# A nanobody against a schistosome CS domain-containing protein

The surface this nanobody covers combines an exposed hydrophobic loop with neighbouring strands and loops rich in lysine and arginine. It belongs to a CS domain-containing protein from Schistosomatidae, and the sequence shown may be just one domain of it.

Target sequence: MAYSSRDDNSVVPNYALDTSLATNKLRITIQIHGLKSSTILEFHKKLIPKLYKKASNGEIVFHLSNDGFLFEFHGLDTLKDCNYRLHVNKLPGTLDNKRSQLIVREDAVEIILIKIDDSSWSSVLSEGLHIIENEKK

Starting nanobody (VHH): QLQLVESGGGLVQAGGSLRLSCTASGSTQDDGWFRQGPGKEREFVAVIWQELKEMWYVDSVKGRFTISRDNAKNTLYLQMNSLKSEDTAVYYCAASVDPNPQAEAYWGKGTRVTVSS

A model of the two together, with the target as the first chain:
Amino acid sequence: MAYSSRDDNSVVPNYALDTSLATNKLRITIQIHGLKSSTILEFHKKLIPKLYKKASNGEIVFHLSNDGFLFEFHGLDTLKDCNYRLHVNKLPGTLDNKRSQLIVREDAVEIILIKIDDSSWSSVLSEGLHIIENEKK
Amino acid sequence: QLQLVESGGGLVQAGGSLRLSCTASGSTQDDGWFRQGPGKEREFVAVIWQELKEMWYVDSVKGRFTISRDNAKNTLYLQMNSLKSEDTAVYYCAASVDPNPQAEAYWGKGTRVTVSS
């Protein structure tokens, strides 16, 4: 496989939306069968220990913007042919970059989105995501 | 600014139990307990990572202490069973509002636990 400077071989992944955590939190679950994680526990004298789960057989790009996000997955080893790109905009309201996050799990990635005003995600749950096909640079 | 208020400390006989509480003035992401014994450095005791639904404990308290949280009340708990004199310390609640690994923690004023032999 030739890997260009652009992510030409990436596809939009299958995903699920839910608010099972709370109505002000949108969870986007992306199944990546075979995804493995490693756990890094960071201790700091002045900080709460942080649990960081990193994909061990792929590389993840995750960037939040005011009204959307970019997610990329580039598989390694057993997942070398698994390449995803999910680029979303036009989310209602402004994302809280400090409380929104991406979580790596075995076989999946979860993206948790929270708005600054803590309002409901019910419109997105019913209407789905607005996915951008063009990659910005 | 997030404020944390601890309660539940006191004097207890070795082998006894205490439950510490920490109420936060707002939402938190990660919550923890630390303690500082007489003449010692502050040490980590337990942490809960809310979104991950995982907990971690220092080895000396595993099986005896349980961290938990009531999200509706923004209240963190530490159930301490089978207490030993070595558990005597000022216990501090800590919380982060940000999942960033470099995020600064907010701290409570502490609650004193004394375990008599």

Residues are numbered sequentially along each chain, not by an antibody scheme. The binder's framework lies against target F43, I48 and P49, while its variable loops, the CDRs, extend over K50, L51 and the stretch from K98 to I103.

Every structure and every shift in binding here comes from computation, not experiment. Each step mutates the incumbent, the best design so far, and is judged against it.

## CDR2 and its neighbours around target L51

Step 1 makes W49R at the start of CDR2. The binder's tryptophan rests against target L41, P49, K50 and L51 and hydrogen bonds to the backbone of P49. Computed binding goes down, and the variant has no reliable placement on the target. Arginine probably lacks the broad ring this hydrophobic patch suits, and it brings positive charge near target K50.

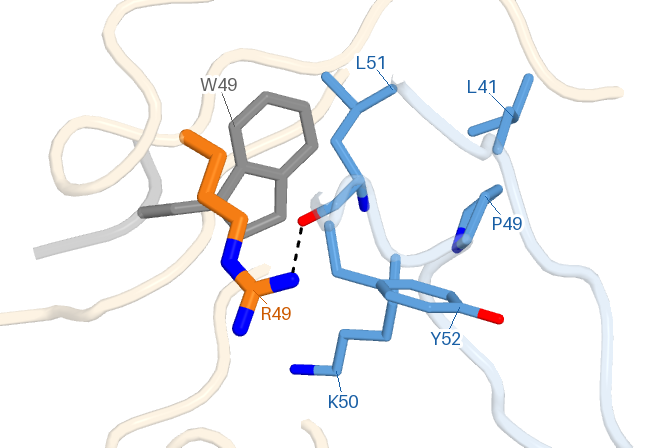
W49R beside target L41, P49, K50, L51 and Y52, with the old side chain in gray, the new one in orange and target residues in blue. The close-ups each come from a single predicted structure, whose polar contacts are dashed; the description keeps to bonds found in a majority of the models.

Step 2 pairs D31S in CDR1 with L52F in CDR2. Binder D31 only grazes target I48, whereas L52 sits against target L51 and I103. The pair ranks lower, with a bound pose too uncertain to read. Phenylalanine may be too bulky for the leucine's place, but either mutation could be responsible.

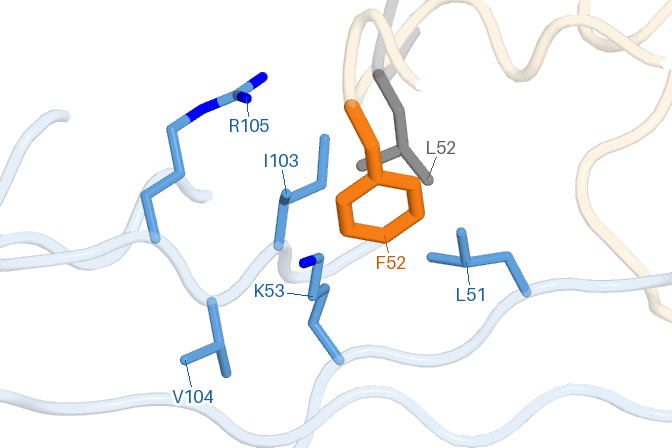
L52F among target L51, K53, I103 and R105.

Step 3 combines L52G with D98S in CDR3. The first removes the side chain touching target L51 and I103; the second replaces an aspartate that lies against target K98 and hydrogen bonds through its backbone to K50. The predicted effect is negative, and no dependable pose emerges. Lost hydrophobic contact is a plausible cause, as is lost negative charge near the lysines.

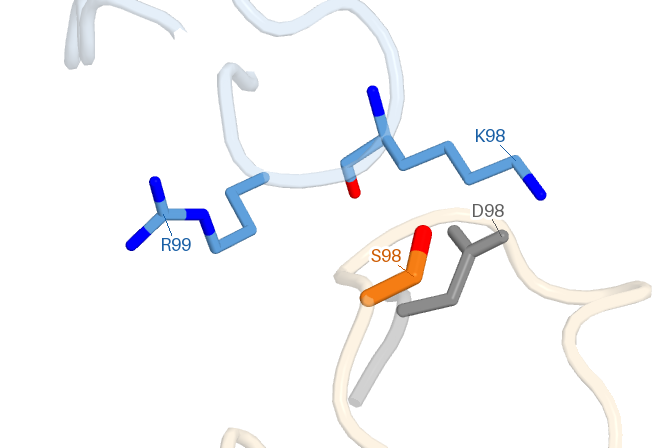
D98S near target K98 and R99, with the variant overlaid on the earlier design's pose.

## CDR1 beside target K50 and R99

In step 4, D30G replaces the binder aspartate that forms a salt bridge with target K50. The modelled interaction gets weaker, and the binder's position becomes uncertain. Glycine gives up the charge pair and may also loosen the loop.

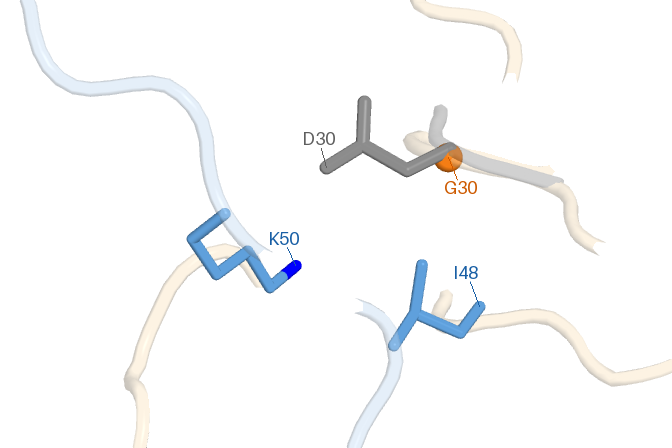
D30G near target I48 and K50, with the variant placed on the earlier design's pose.

Step 5 tries D30Y, exchanging the same partner of target K50 for a large aromatic residue. This is predicted to weaken binding, again without a trustworthy pose. Since a tiny and a bulky neutral residue both fall short, the missing negative charge is the simplest explanation.

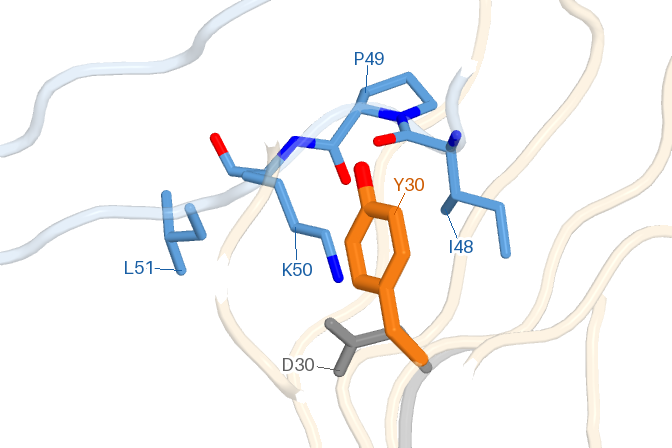
D30Y beside target I48, P49, K50 and L51, with the variant overlaid on the earlier design's pose.

Step 6 makes Q29Y, where the binder's glutamine hydrogen bonds to target Q101 and the backbone of R99. Computed binding stays about the same. Tyrosine keeps the backbone bond and leans on R99 but loses the bond to Q101, apparently an even trade. The starting design remains the incumbent.

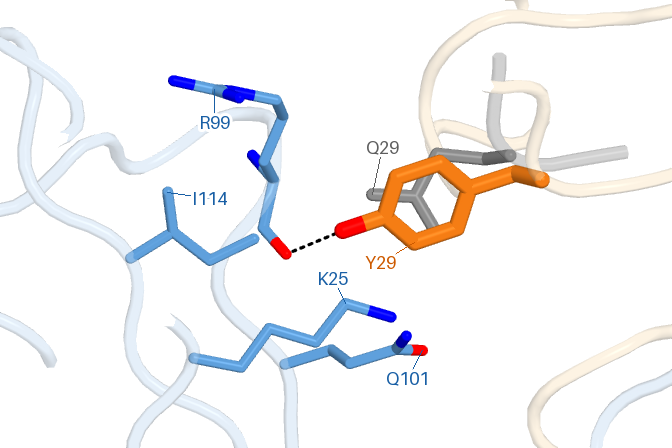
Q29Y with target K25, R99, Q101 and I114.

## The flanks of the target's hydrophobic loop

Step 7 introduces A105H near the end of CDR3, where the binder's alanine touches target I48. The variant ranks higher and becomes the incumbent. Histidine lies against both L47 and I48 of the target and hydrogen bonds to the I48 backbone. The gain likely comes from a ring that covers more of the loop while offering a polar partner to its exposed main chain.

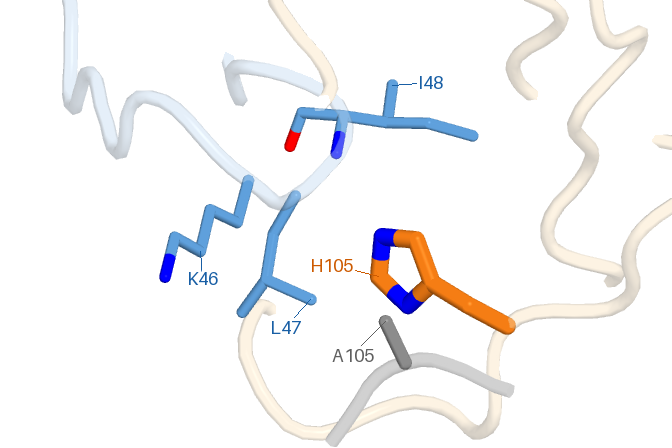
A105H next to target K46, L47 and I48.

Step 8 reverses a charge in CDR2 with E54K. The binder's glutamate contacts target L51 and forms a salt bridge with target K53. The predicted effect is negative. Lysine loses that bridge and hardly reaches L51; nearby, binder E51 parts from target K25, and binder L52 from target I103. Repulsion from target K53 may displace this part of the loop.

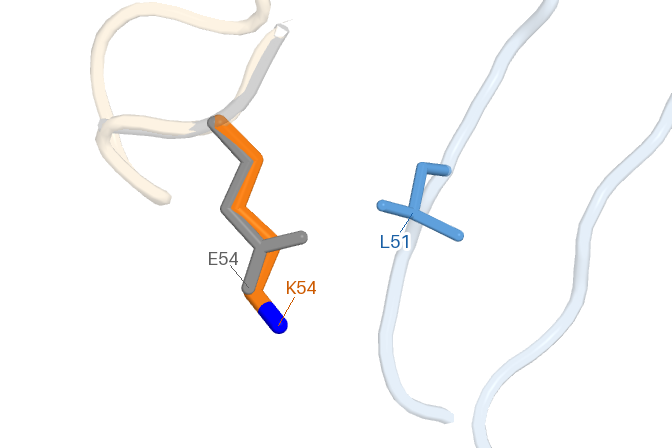
E54K beside target L51, with the old binder overlaid on the new pose.

## CDR3 and CDR2 along target K98 to I103

Step 9 makes P99D in CDR3. In the incumbent, this proline only brushes target K50, Y52, K98, R99 and Q101. Computed binding goes down sharply, and the complex cannot be modelled with confidence. Such light contacts do not explain so large a loss, which suggests that proline's rigid backbone helps shape the loop.

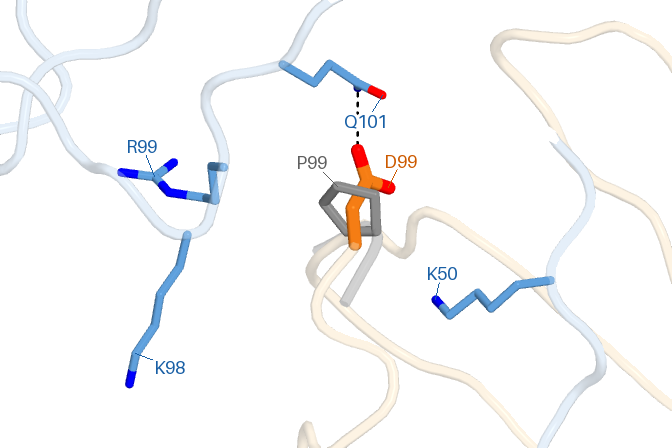
P99D among target K50, K98, R99 and Q101.

Step 10, L52N, puts a polar side chain of similar size in place of the binder leucine against target L51 and I103. The variant ranks far lower and has no well-defined pose. An amide likely pays to shed its water between these nonpolar residues and gets little in return.

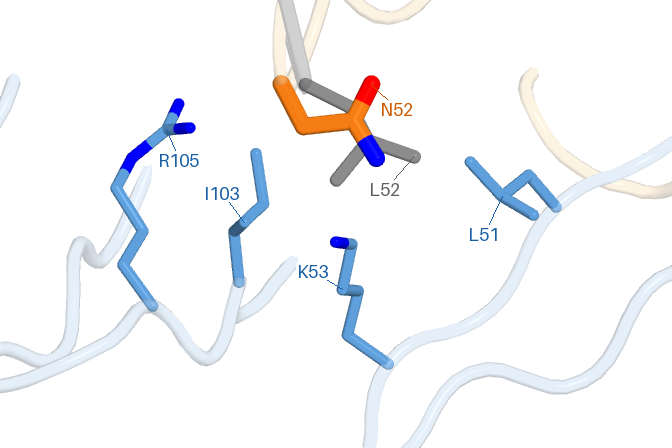
L52N near target L51, K53, I103 and R105, with the variant set on the earlier design's pose.

Step 11 returns with P99E to the binder proline that skims target K50, Q101 and their neighbours. The modelled interaction gets weaker. Glutamate forms a salt bridge with target K50, bonds to it through its own backbone and touches Q101. However, binder S96 loses its hydrogen bond to K50, and binder W56 its contact with target F43. The new charge pair seems not to repay the disturbance of removing proline.

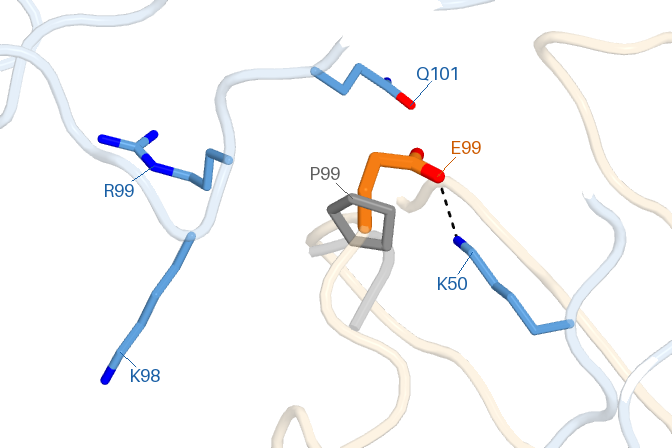
P99E with target K50, K98, R99 and Q101.

In step 12, L52I swaps the binder leucine on target L51 and I103 for its isomer. The predicted effect is neutral, so the incumbent keeps leucine. Isoleucine holds the contact with L51, though not with I103. Set beside the asparagine result, this suggests that aliphatic character matters more here than exact branching.

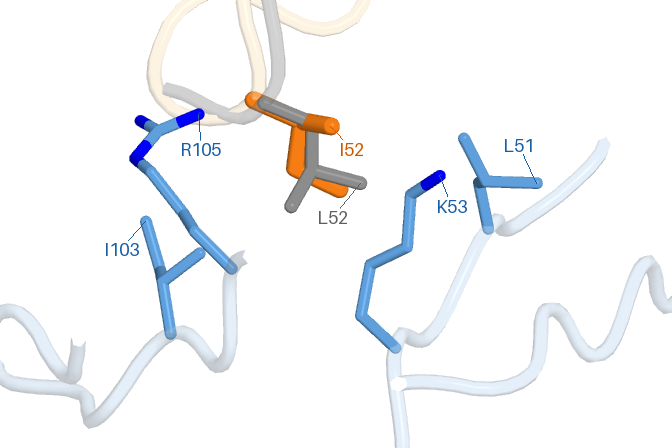
L52I beside target L51, K53, I103 and R105.

Step 13 combines E51A and D98F. Binder E51 has a salt bridge with target K25, and the backbone of binder D98 hydrogen bonds to target K50. The variant ranks about level with the incumbent and is not carried forward. Both interactions disappear: alanine makes only glancing contact with target Q101 and I103, while phenylalanine rests on K98 and R99. Each mutation may be harmless, or a gain may offset a loss.

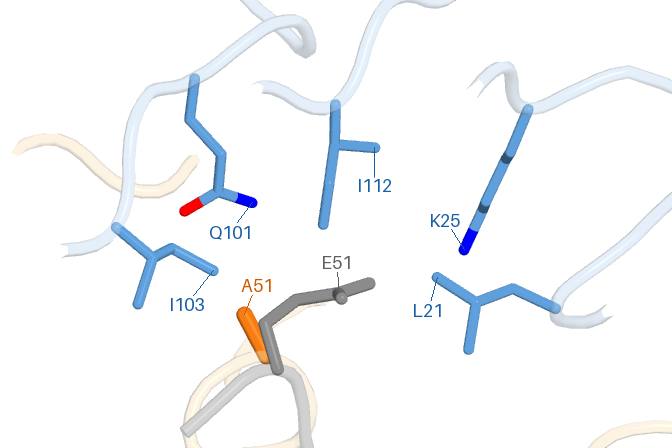
E51A among target L21, K25, Q101, I103 and I112.

Step 14 makes W49V and P99Q together. The binder's tryptophan spans target L41 and P49 to L51, and its proline lies lightly against the region around target R99. The pair is predicted to weaken binding greatly, leaving no reliable pose. Valine cannot supply the ring's surface or its hydrogen bond, and glutamine lacks proline's rigidity, so both may contribute.

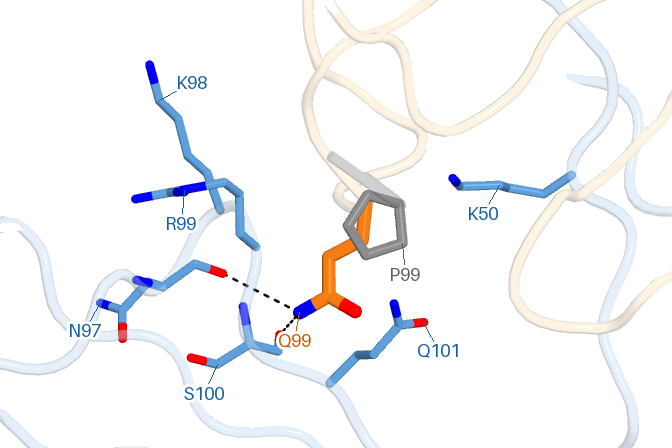
P99Q near target K50 and the stretch from N97 to Q101.

## The CDR2 tip facing target K25

Step 15 makes E51N, replacing the binder's salt-bridge partner for target K25 with a shorter, neutral amide. Computed binding goes up, and E51N joins A105H in the incumbent. Asparagine hydrogen bonds to target K25 and Q101, fits against Q101 and I112, and bonds through its backbone to R105. Elsewhere, binder S27 gains a hydrogen bond to target D118, binder Q29 bonds to the backbone of target R99, and binder K53 meets target L21. The shorter side chain may let the binder settle closer while still satisfying its polar neighbours.

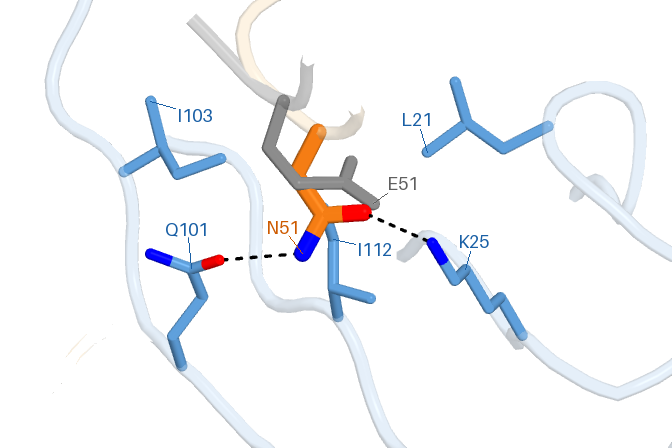
E51N with target L21, K25, Q101, I103 and I112.

Step 16 follows with N51I, putting a hydrophobic residue where the binder's amide bonds to target K25 and Q101. The modelled interaction gets much weaker. Isoleucine contacts target I103 and I112 but loses the asparagine's hydrogen bonds. Binder Q29 gains a bond to target Q101, yet binder S27 and K53 let go of target D118 and L21. The site appears to need polar bonding more than added branched, nonpolar bulk.

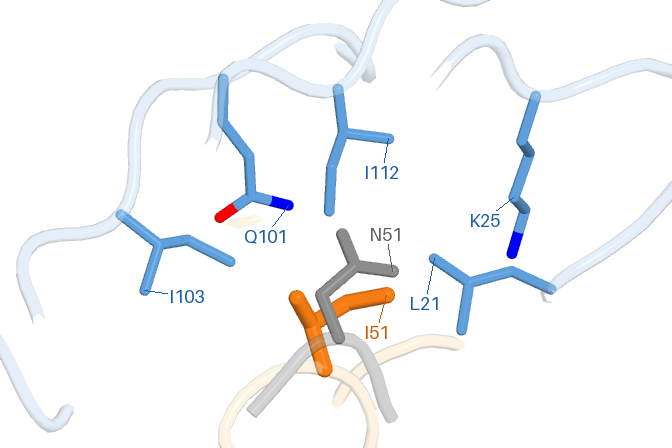
N51I among target L21, K25, Q101, I103 and I112.

## Around target K50 and L21

Step 17 makes D30K, reversing the charge of the binder residue paired with target K50. The predicted effect is strongly negative, and the binder cannot be placed with any certainty. Attraction has presumably turned into repulsion, consistent with the losses for glycine and tyrosine at this position.

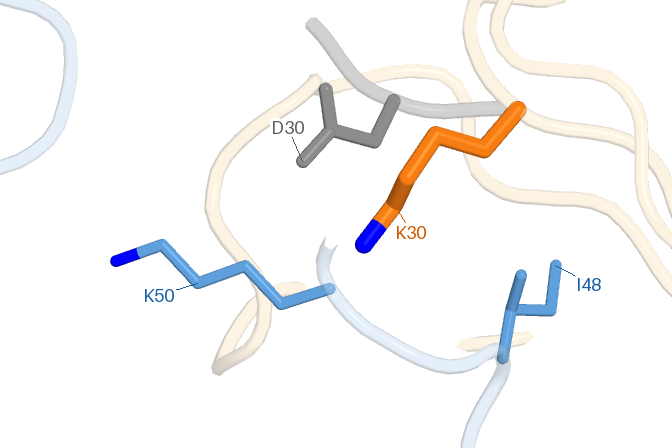
D30K beside target I48 and K50.

Step 18 pairs K53E in CDR2 with S96T in CDR3. Binder K53 lies against target L21, close to the similarly charged R27, and binder S96 hydrogen bonds to target K50. The variant ranks far higher and becomes the incumbent. Glutamate keeps the L21 contact and forms a salt bridge with R27, while threonine scarcely reaches target I48 and K50. Binder V47 gains contact with target I48, and binder D98 loses its backbone bond to K50. Replacing repulsion with attraction at R27 is the likeliest reason, although neither mutation is tested alone.

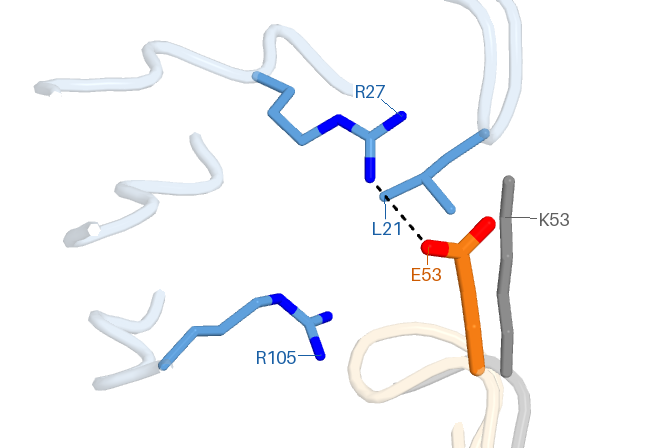
Binder mutation K53E with target L21, R27 and R105.

## The whole interface

The best design of the series carries E51N, K53E, S96T and A105H. It ranks far higher than the start, and its interface is predicted with confidence.

Final nanobody: QLQLVESGGGLVQAGGSLRLSCTASGSTQDDGWFRQGPGKEREFVAVIWQNLEEMWYVDSVKGRFTISRDNAKNTLYLQMNSLKSEDTAVYYCAATVDPNPQAEHYWGKGTRVTVSS

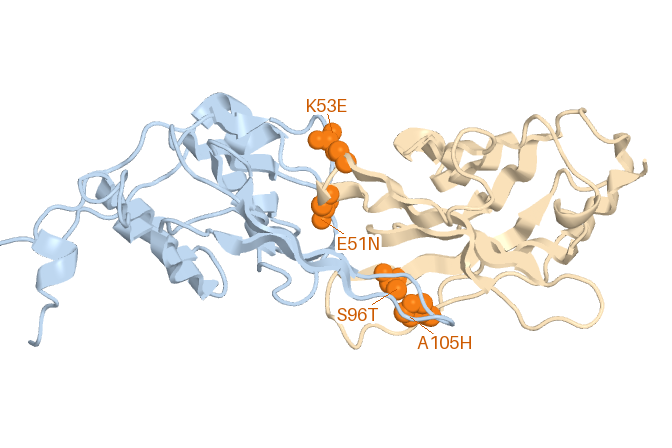
The final complex, with the target in pale blue, the binder in pale orange and the side chains that differ from the start as orange spheres.

The predictions favor a binder that covers the target's hydrophobic loop with aromatic and aliphatic side chains. That means tryptophan at binder position 49, over target L41, P49 and L51, and leucine or isoleucine at 52. Histidine at 105 extends the cover to target L47 and bonds to the loop's backbone. Binder F34, F44, V47 and W56 also line this patch, though no step varies them.

Around that core, the predictions favor acids placed opposite particular basic residues: binder D30 with target K50, binder E54 with target K53 and, on the evidence of a double mutation, binder E53 with target R27. Negative charge is not preferred everywhere. Binder position 51 does best with asparagine, bonded to target K25 and Q101, and position 99 with proline, even though glutamate can form a salt bridge at either. Position 29 accepts glutamine or tyrosine.

The changes to avoid, as modelled, are positive charge at binder positions 30, 49 or 54, loss of the acid at 30, a polar residue such as asparagine at 52, a branched hydrophobe such as isoleucine at 51, and replacement of the proline at 99.